Designing an antibody Fv against the ATP synthase epsilon chain

The target is the epsilon chain of ATP synthase from Candidatus Pelagibacterales, a small subunit of the enzyme's central stalk. The site is a largely hydrophobic surface formed by beta strands and their adjoining loops.

Target sequence: MEENFNIEIISPEKVIFSNKTKIVKIPSYEGDMSLLKDHISIIAFLRPGIVKVSDEEGSFQEFFVQDGIAEFFNNTLILLSSSIESKKDLSKEFLENLSQVTKDKLQEENITDEERYTLNHKLDAIKEINI

Starting Fv: VH: EVQLQQSGPELEKPGASVKISCMASGYTSIGELINWVKQSNGKSLEWIGNIYPFVGYARYNQKFKDKATLTVDKSSSTAYMQLKSLTSEDSAVYYCARNKPFGESPGTMYYWGQGTSVTVSS VL: DIVMTQSPATLSVTPGDRVSLSCRASQSISNNLHWYQQKSHESPRLLIKYASESVIPSRFSGSGSGSDFTLSINSVEPEDVGVYYCQNVKQFPFTFGSGTKLEIK

Folding the sequences together gives this model.
């Protein structure tokens, strides 16, 4: 039985990931969502968070994302982002620096509610993905 | 309210290339998707392809894969379509059209440019 | 490719008439069909999305599902003159019908 659909994760520089999967979890601005075969067509903005792609062993491969869009169409999920990396390619140094920059931005004057929402989700994602 | 401004009419010789521009007058975001459509003889509409300008990710109708190239200039928020190796069959009006960023098929075309006439002389 | 067949090719009517335009897909596309209007010397304009969802409140309504679709105009006015196109939005390539030209007698 075919319960798989295609996923491609693409940055301007390269294809980050391309495979078949059963479930992908994405951090949408409307809330976290799970995508499965035959999901309705959507185009959605990604908030900072973790993309989770199911593997054959029932675990998830994880990707740290800071921005992007998700398009699900014809049983293909395309994630387009200028700021996405596999968990395996992240360093503690990068995450620590990103955390500090994010905290500094949260302290700026005239920060909007939307900016605060986005920056807080970025901090949450840094904590969650930490290895 | 959102307007797409296309470049002006083109008159070209067979074998030449032409590059049509499409500039948005409103916001440009990662979720914008620009579709390109050919209208032949004032009647037949054909989808050429589309592009997400923010990341430069393009998709093509197989019929046009060797004819059209879709690109973007992010600094000017301008999408381009280049047509190469022009023949009289390429004489048409070409449209760019934009979706709304959320919620619908990538083929949905809410906002249309005014069209660019291309005439290929014999 | 999904072939979209529109009929009639031309429809001549009197103002005030109720008219229906037909579009048939070569395979089921569920409700994945859009309707566009193109007036003379203008770009196409989206009227109906997903078979029946009106984009702008108007005299236009859409119906159908699967492979057979109808655009209805409940009372034709002179400004409705133009060509009406259906579009497959189920899958690539996003094919269009050949159009129905609406004329006033």
């Amino acid at each position: 039985m075919e319960e798989n659909f295609n996923i491609e994760i693409i940055s301007p520089e390269k294809v980050i990931f391309s495979n078949k999967t059963k479930i992908v979890k994405i951090p949408s601005y409307e809330g976290d969502m799970s995508l499965l075969k035959d999901h309705i067509s959507i185009i959605a903005f990604l908030r900072p968070g973790i993309v989770k792609v199911s593997d054959e062993e029932g675990s998830f491969q994880e990707f740290f994302v800071q921005d992007g869009i998700a398009e699900f169409f014809n049983n293909t999920l395309i994630l387009l982002s200028s700021s996405i990396e596999s968990k395996k390619d992240l360093s503690k140094e990068f995450l620590e620096n990103l955390s500090q920059v994010t905290k500094d931005k949260l302290q700026e004057e005239n920060i909007t509610d939307e900016e605060r929402y986005t920056l807080n989700h970025k901090l949450d994602a840094i904590k969650e993905i930490n290895i | 309210e959102v307007q797409l401004q296309q470049s002006g009419p083109e008159l070209e010789k067979p074998g030449a290339s032409v590059k049509i521009s499409c500039m948005a007058s409103g916001y440009t975001s990662i979720g914008e998707l620009i579709n390109w459509v050919k209208q032949s003889n004032g009647k037949s509409l054909e989808w050429i392809g589309n592009i997400y300008p923010f990341v430069g990710y393009a998709r093509y109708n197989q019929k046009f894969k060797d004819k059209a190239t879709l690109t973007v200039d992010k600094s000017s928020s301008t999408a381009y379509m280049q047509l190469k190796s022009l023949t009289s069959e390429d004489s048409a009006v070409y449209y760019c059209a934009r979706n709304k960023p959320f919620g619908e098929s990538p083929g949905t075309m809410y906002y249309w440019g005014q069209g660019t006439s291309v005439t290929v002389s014999s | 490719d999904i072939v979209m067949t529109q009929s009639p090719a031309t429809l001549s009517v009197t103002p005030g008439d109720r008219v229906s335009l037909s579009c048939r897909a070569s395979q089921s596309i569920s409700n994945n069909l859009h309707w566009y209007q193109q007036k003379s010397h203008e770009s196409p304009r989206l009227l109906i999305k997903y078979a029946s969802e009106s984009v702008i409140p108007s005299r236009f309504s859409g119906s159908g599902s699967g492979s057979d679709f109808t655009l209805s105009i409940n009372s034709v006015e002179p400004e409705d003159v133009g060509v009406y196109y259906c579009q497959n939005v189920k899958q690539f390539p996003f094919t269009f019908g050949s159009g129905t030209k609406l004329e006033i007698k």

Numbering is sequential along each chain. Binder residues are marked VH or VL, and unmarked residues belong to the target. All structures and changes in binding described here are computed predictions, with no measurement to confirm them.

At the start, CDR-H2 lies against I10, I69, I78 and L80 and makes polar contacts with E71. CDR-H1 and CDR-H3 meet F45, while CDR-H3 and CDR-L3 share F73. Each mutant is built on and compared with the reference, the best design so far.

The first mutant, VH S29V + VH F54T + VH R59L, is predicted to bind far worse. In the reference, VH S29 grazes F45, VH F54 rests on S82, and VH R59 forms a salt bridge with E71. The mutant cannot be placed reliably on the target. Leucine cannot pair with a carboxylate, so the missing bridge is a plausible cause, though the other mutations may contribute.

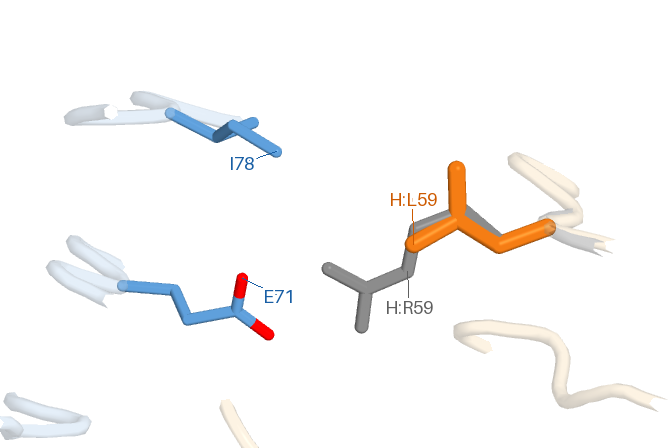
VH R59L laid onto the reference pose near E71 and I78, with the old side chain gray, the new one orange and target residues blue. Only one of the repeated predictions is pictured each time, with dashes for its possible hydrogen bonds; a bond that most other predictions lack is treated as absent in the text.

VH F102K + VH G103R, in CDR-H3, is predicted to boost binding. VH F102 only brushes I43 and F45, whereas the lysine takes over the backbone hydrogen bond to I43 from VH G103. The arginine lays its long side chain against I40 and I42, covering surface that glycine cannot, which may explain the gain. VH F54 also picks up I69 and S81, while VH I30 leaves G68. This mutant becomes the reference.

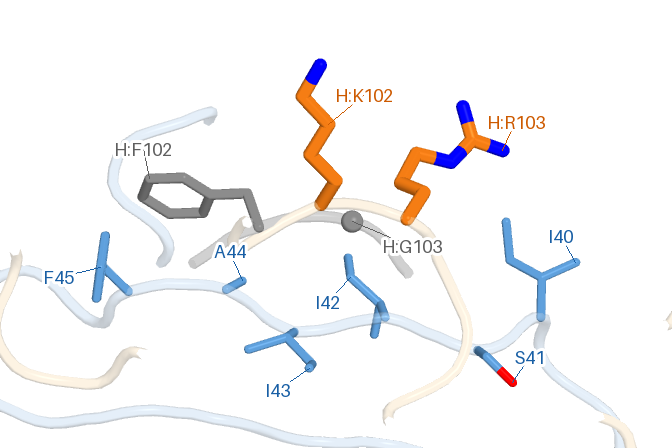
VH F102K and VH G103R beside the target stretch from I40 to F45.

For VH G31W + VH Y52L + VH K102I, the predicted effect is strongly negative, and no dependable pose emerges. In the reference, VH Y52 covers I69, E71 and L80 and hydrogen bonds to E71, a bond leucine cannot supply. Tryptophan may also crowd the spot where VH G31 skims F45 and I69, and a branched isoleucine may disturb the backbone bond from VH K102 to I43.

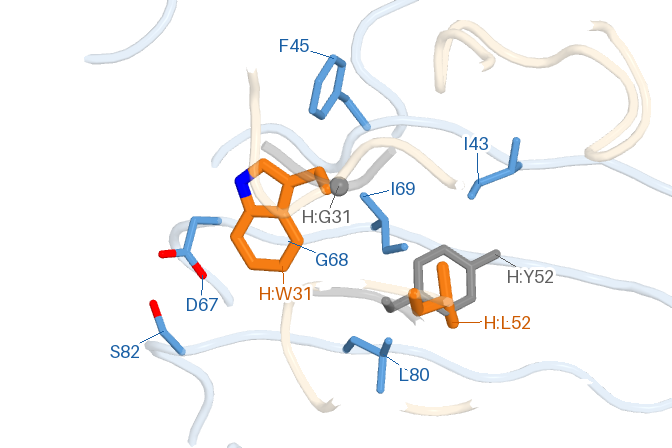
VH G31W and VH Y52L with I43, F45, I69 and L80.

VH G31D + VH V55D + VH R103N is expected to reduce affinity sharply. It puts carboxylates beside F45 and I69 and where VH V55 meets P12 and L80, and it shortens the side chain lying on I40 and I42. Burying charge against nonpolar residues is probably costly, but there is no trustworthy model of the complex in which to check this.

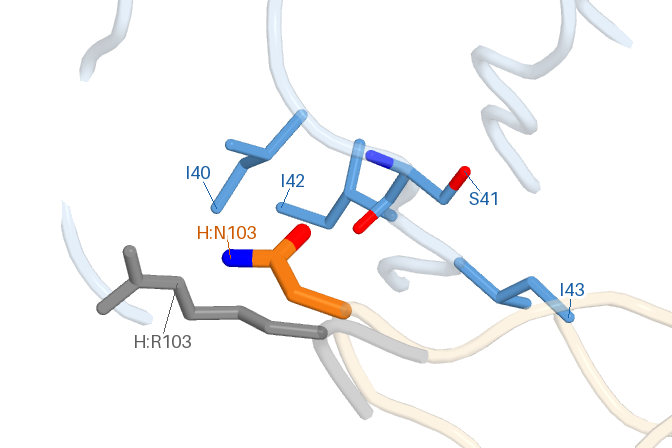
VH R103N laid onto the reference pose, with I40, S41, I42 and I43.

VH V55R + VH Y57D greatly underperforms in silico, and its position on the target is unresolved. In the reference, these CDR-H2 residues share L80, with the valine also on P12 and the tyrosine on I10 and I78. Charged replacements are likely a poor match for so hydrophobic a patch.

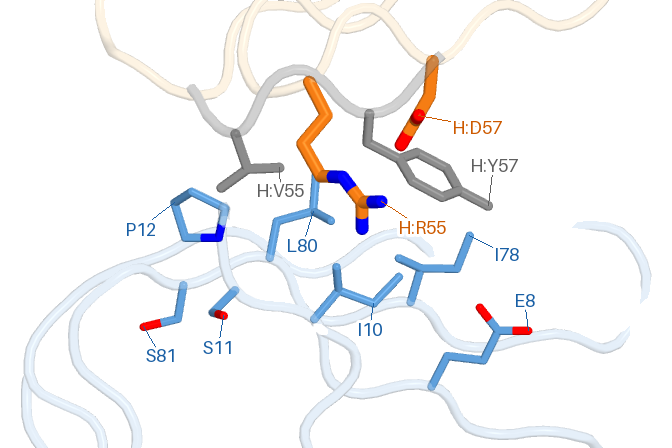
VH V55R and VH Y57D near I10, P12, I78 and L80.

VH Y57F + VH P106V is predicted to diminish binding greatly. Phenylalanine keeps I10 and I78 but loses L80. In CDR-H3, valine retains the proline's contact with E71 but trades F73 for I43. The backbone bond from VH K102 to I43 disappears, as do the contacts of VH F54 with I69 and S81. Proline's rigid ring may help shape the loop, although the missing tyrosine hydroxyl could matter too.

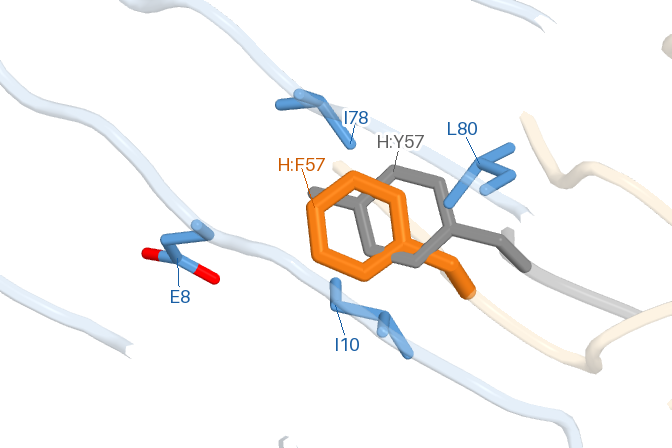
VH Y57F with E8, I10, I78 and L80.

The predicted effect of VH Y52D + VH Y57F is strongly negative, with no reliable binding mode. Aspartate removes the ring that covers I69 and L80 and replaces a hydrogen bond donor to E71 with a like charge. Repulsion is a reasonable inference, but VH Y57F, over I10, I78 and L80, has not been shown to be harmless.

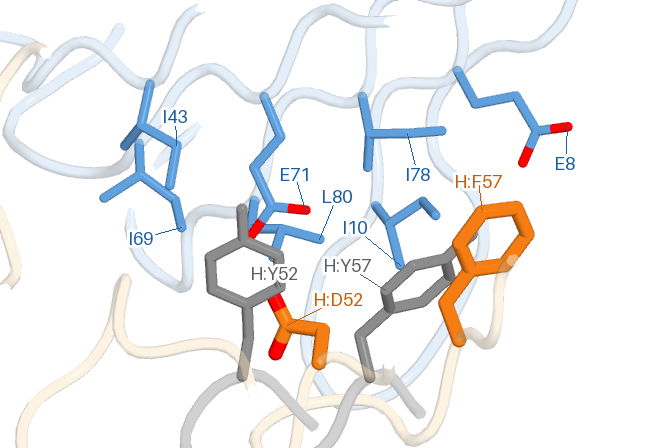
VH Y52D and VH Y57F with I10, I69, E71, I78 and L80.

VH G31E + VH P106S + VL F92Y is predicted to bind much worse. Locally, the glutamate makes fuller contact with F45 and I69 than glycine does, and the CDR-L3 tyrosine keeps F73 while adding a hydrogen bond to E71. However, serine gives up the proline's hold on E71 and F73, and the Fv shifts, taking VH F54 off I69 and S81 and VH P101 off F45. New contacts need not make up for those displaced.

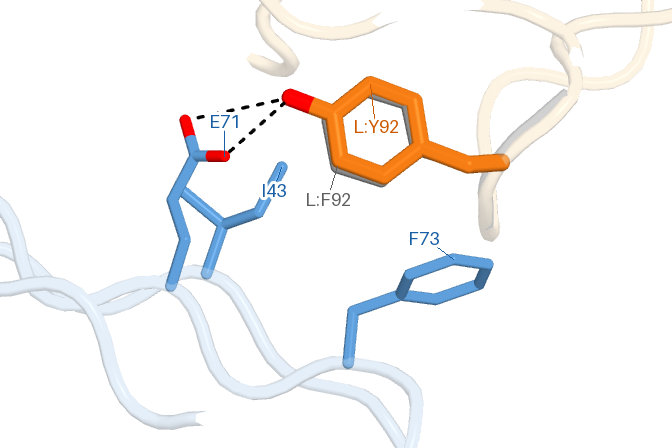
VL F92Y with I43, E71 and F73, the reference laid onto the mutant's pose.

VH P101F + VH P106L + VL K90Y underperforms by a wide margin in silico. VH P101 rests on F45, but phenylalanine there finds no lasting partner. The leucine keeps E71 and F73 and adds I43, while VL Y90, like the lysine, only grazes F73 and N74. VH F54 loses S81. These modest changes hardly explain the drop, though removing two prolines may loosen CDR-H3.

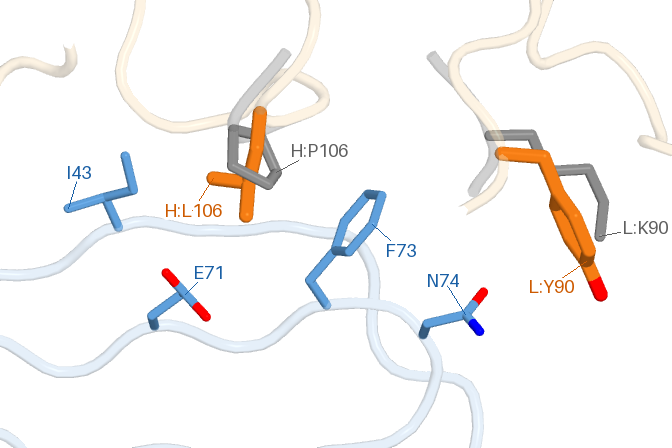
VH P106L and VL K90Y with I43, E71, F73 and N74.

VH Y57I + VH R103G is expected to reduce affinity severely and yields no credible pose. It removes both the aromatic ring over I10, I78 and L80 and the side chain on I40 and I42. The starting design docks with VH G103, so suspicion falls more on the isoleucine, although the neighboring loop sequence now differs.

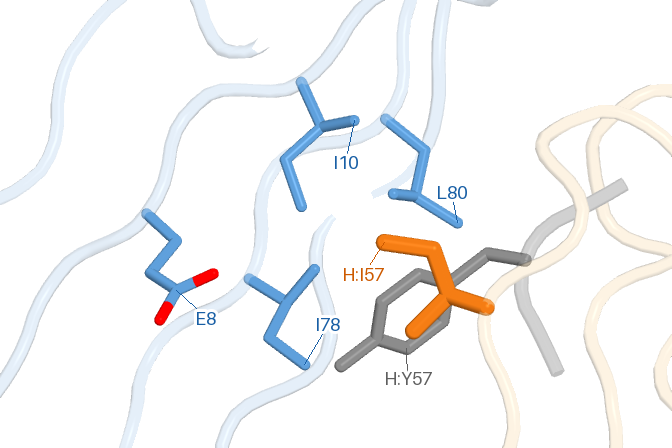
VH Y57I with E8, I10, I78 and L80.

VH N99D + VH P106W is predicted to diminish binding. Aspartate loses the asparagine's faint touch on I43. Tryptophan reaches far beyond the proline, spanning S41 to I43 and E71 to F73 and hydrogen bonding to E71. Yet the Fv moves, and although VH R103 gains a salt bridge to E71, both VH Y52 and VH F54 leave I69. The bulky ring may win its contacts at the expense of CDR-H2.

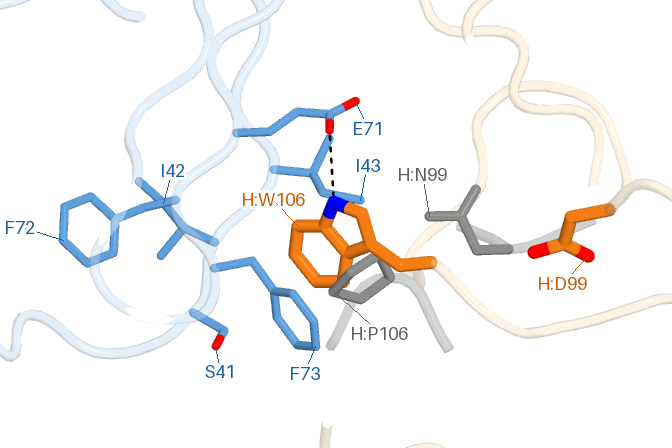
VH N99D and VH P106W with S41 to I43 and E71 to F73.

VH I30L + VL F92L + VL F94L is expected to enhance affinity. In CDR-H1, leucine settles against F45 and I69, where isoleucine only brushes F45. VL L92 stays on F73 and VL L94 nearly lets go, so neither phenylalanine appears essential. In CDR-H3, VH K102 gains a salt bridge to E30, and the backbone bond to I43 passes to VH R103, which leaves I42. No single mutation can be credited, and all three enter the new reference.

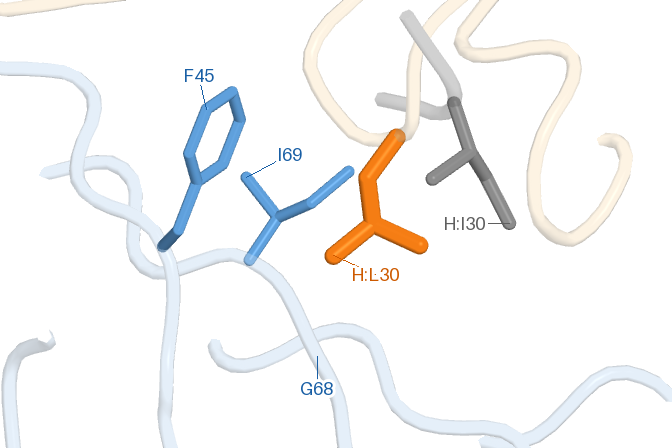
VH I30L with F45, G68 and I69.

VH P101F + VH S105A + VL L92W outperforms that reference in silico. Alanine sits against F73, which serine only skims, and tryptophan takes the leucine's place on the same ring. VH P101F again gives up F45, but now VH E32 lies on I43 and F45, and VH L33 on I43. Better nonpolar coverage here may outweigh the losses, which include VH L30 on I69 and VH V55 on P12. All three mutations are carried forward, so the earlier result with VH P101F does not rule it out in other company.

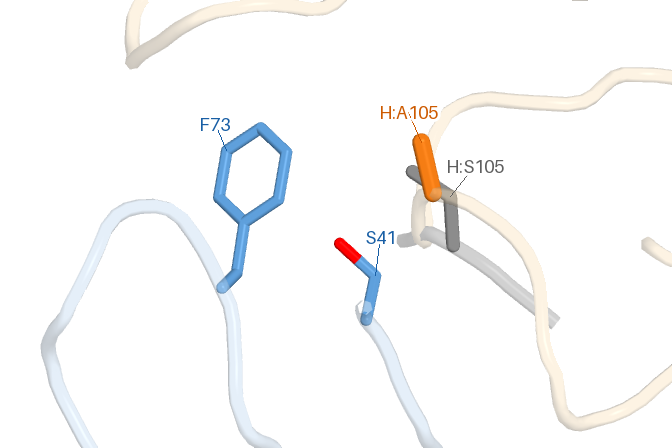
VH S105A with S41 and F73.

With VH L30I + VH E32T + VL W92L, the predicted effect is strongly negative. Isoleucine reaches F45 and I69, where VH L30 no longer has a stable contact, and VL L92 still meets F73. The shorter threonine, however, loses the glutamate's contacts with I43 and F45. The pose changes, pulling VH L33 off I43 and VH F54 off F45 and I69. This suggests that VH E32, VL W92 or both help seat the Fv.

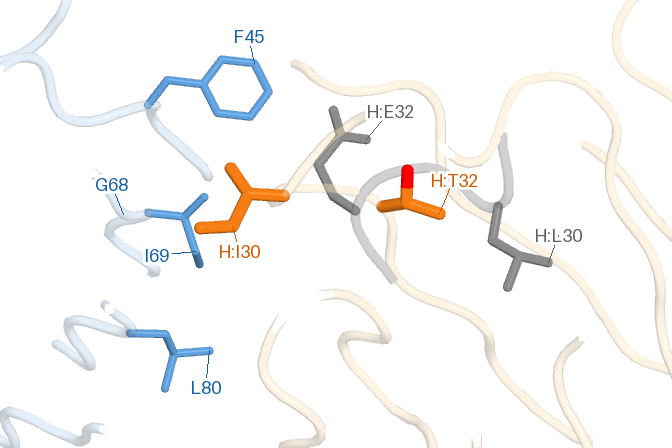
VH L30I and VH E32T with F45, G68, I69 and L80, the reference laid onto the mutant's pose.

VH E104D + VL V89N + VL L94H is predicted to bind far worse. VH E104 makes a backbone hydrogen bond to S41, whereas the aspartate bonds to I43. VL N89 remains marginal at F73, and histidine engages that ring more than leucine does. Meanwhile VH E32 loses I43, VH F54 loses F45, and VH V55 loses I69. Altered backbone pairing or added polarity around F73 could be responsible.

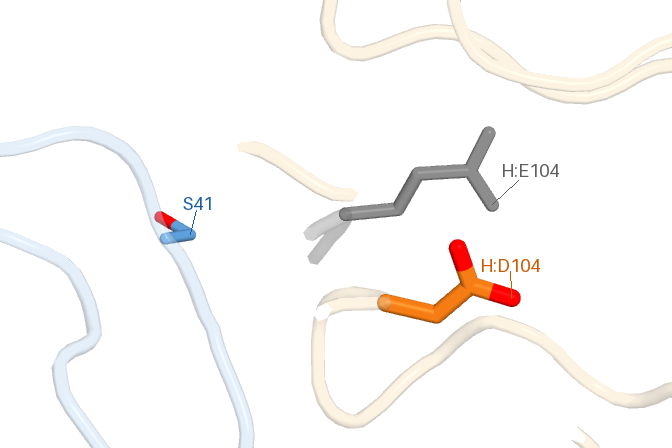
VH E104D with S41.

The best design overall therefore carries VH I30L + VH P101F + VH F102K + VH G103R + VH S105A + VL F92W + VL F94L. It is predicted to bind far better than the start, with a confidently modelled interface.

Final Fv: VH: EVQLQQSGPELEKPGASVKISCMASGYTSLGELINWVKQSNGKSLEWIGNIYPFVGYARYNQKFKDKATLTVDKSSSTAYMQLKSLTSEDSAVYYCARNKFKREAPGTMYYWGQGTSVTVSS VL: DIVMTQSPATLSVTPGDRVSLSCRASQSISNNLHWYQQKSHESPRLLIKYASESVIPSRFSGSGSGSDFTLSINSVEPEDVGVYYCQNVKQWPLTFGSGTKLEIK

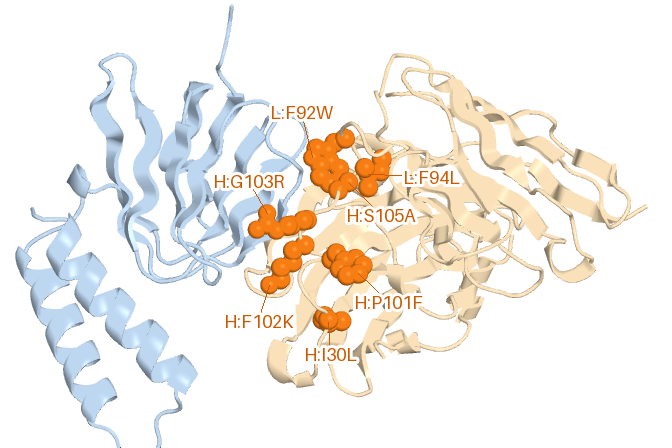
The whole final complex, with the target pale blue, the binder pale orange and side chains that differ from the start as orange spheres.

For this target, the predictions favor an aromatic, hydrophobic CDR-H2, with VH Y52, VH F54, VH V55 and VH Y57 covering I10, I43, F45, I69 and L80. E71 is met by a hydrogen bond from VH Y52 and a positive charge at VH R59. In CDR-H1, they favor side chains long enough to reach I43 or F45, as VH E32 and VH L33 do.

In CDR-H3, the favored arrangement pairs the backbones of VH K102 and VH E104 with I43 and S41, while the long, basic VH R103 reaches I40 and E30. F73 takes nonpolar partners, the small VH A105 and VH P106 and the larger VL W92, with VL K90 hydrogen bonding to N74 alongside.

The predictions argue against putting charges on the hydrophobic patch, removing the CDR-H2 rings or the salt bridge to E71, replacing VH P106, and gaining local contacts at the price of a shifted pose. Because every mutant combines mutations, these preferences are firmer for groups of positions than for any one residue.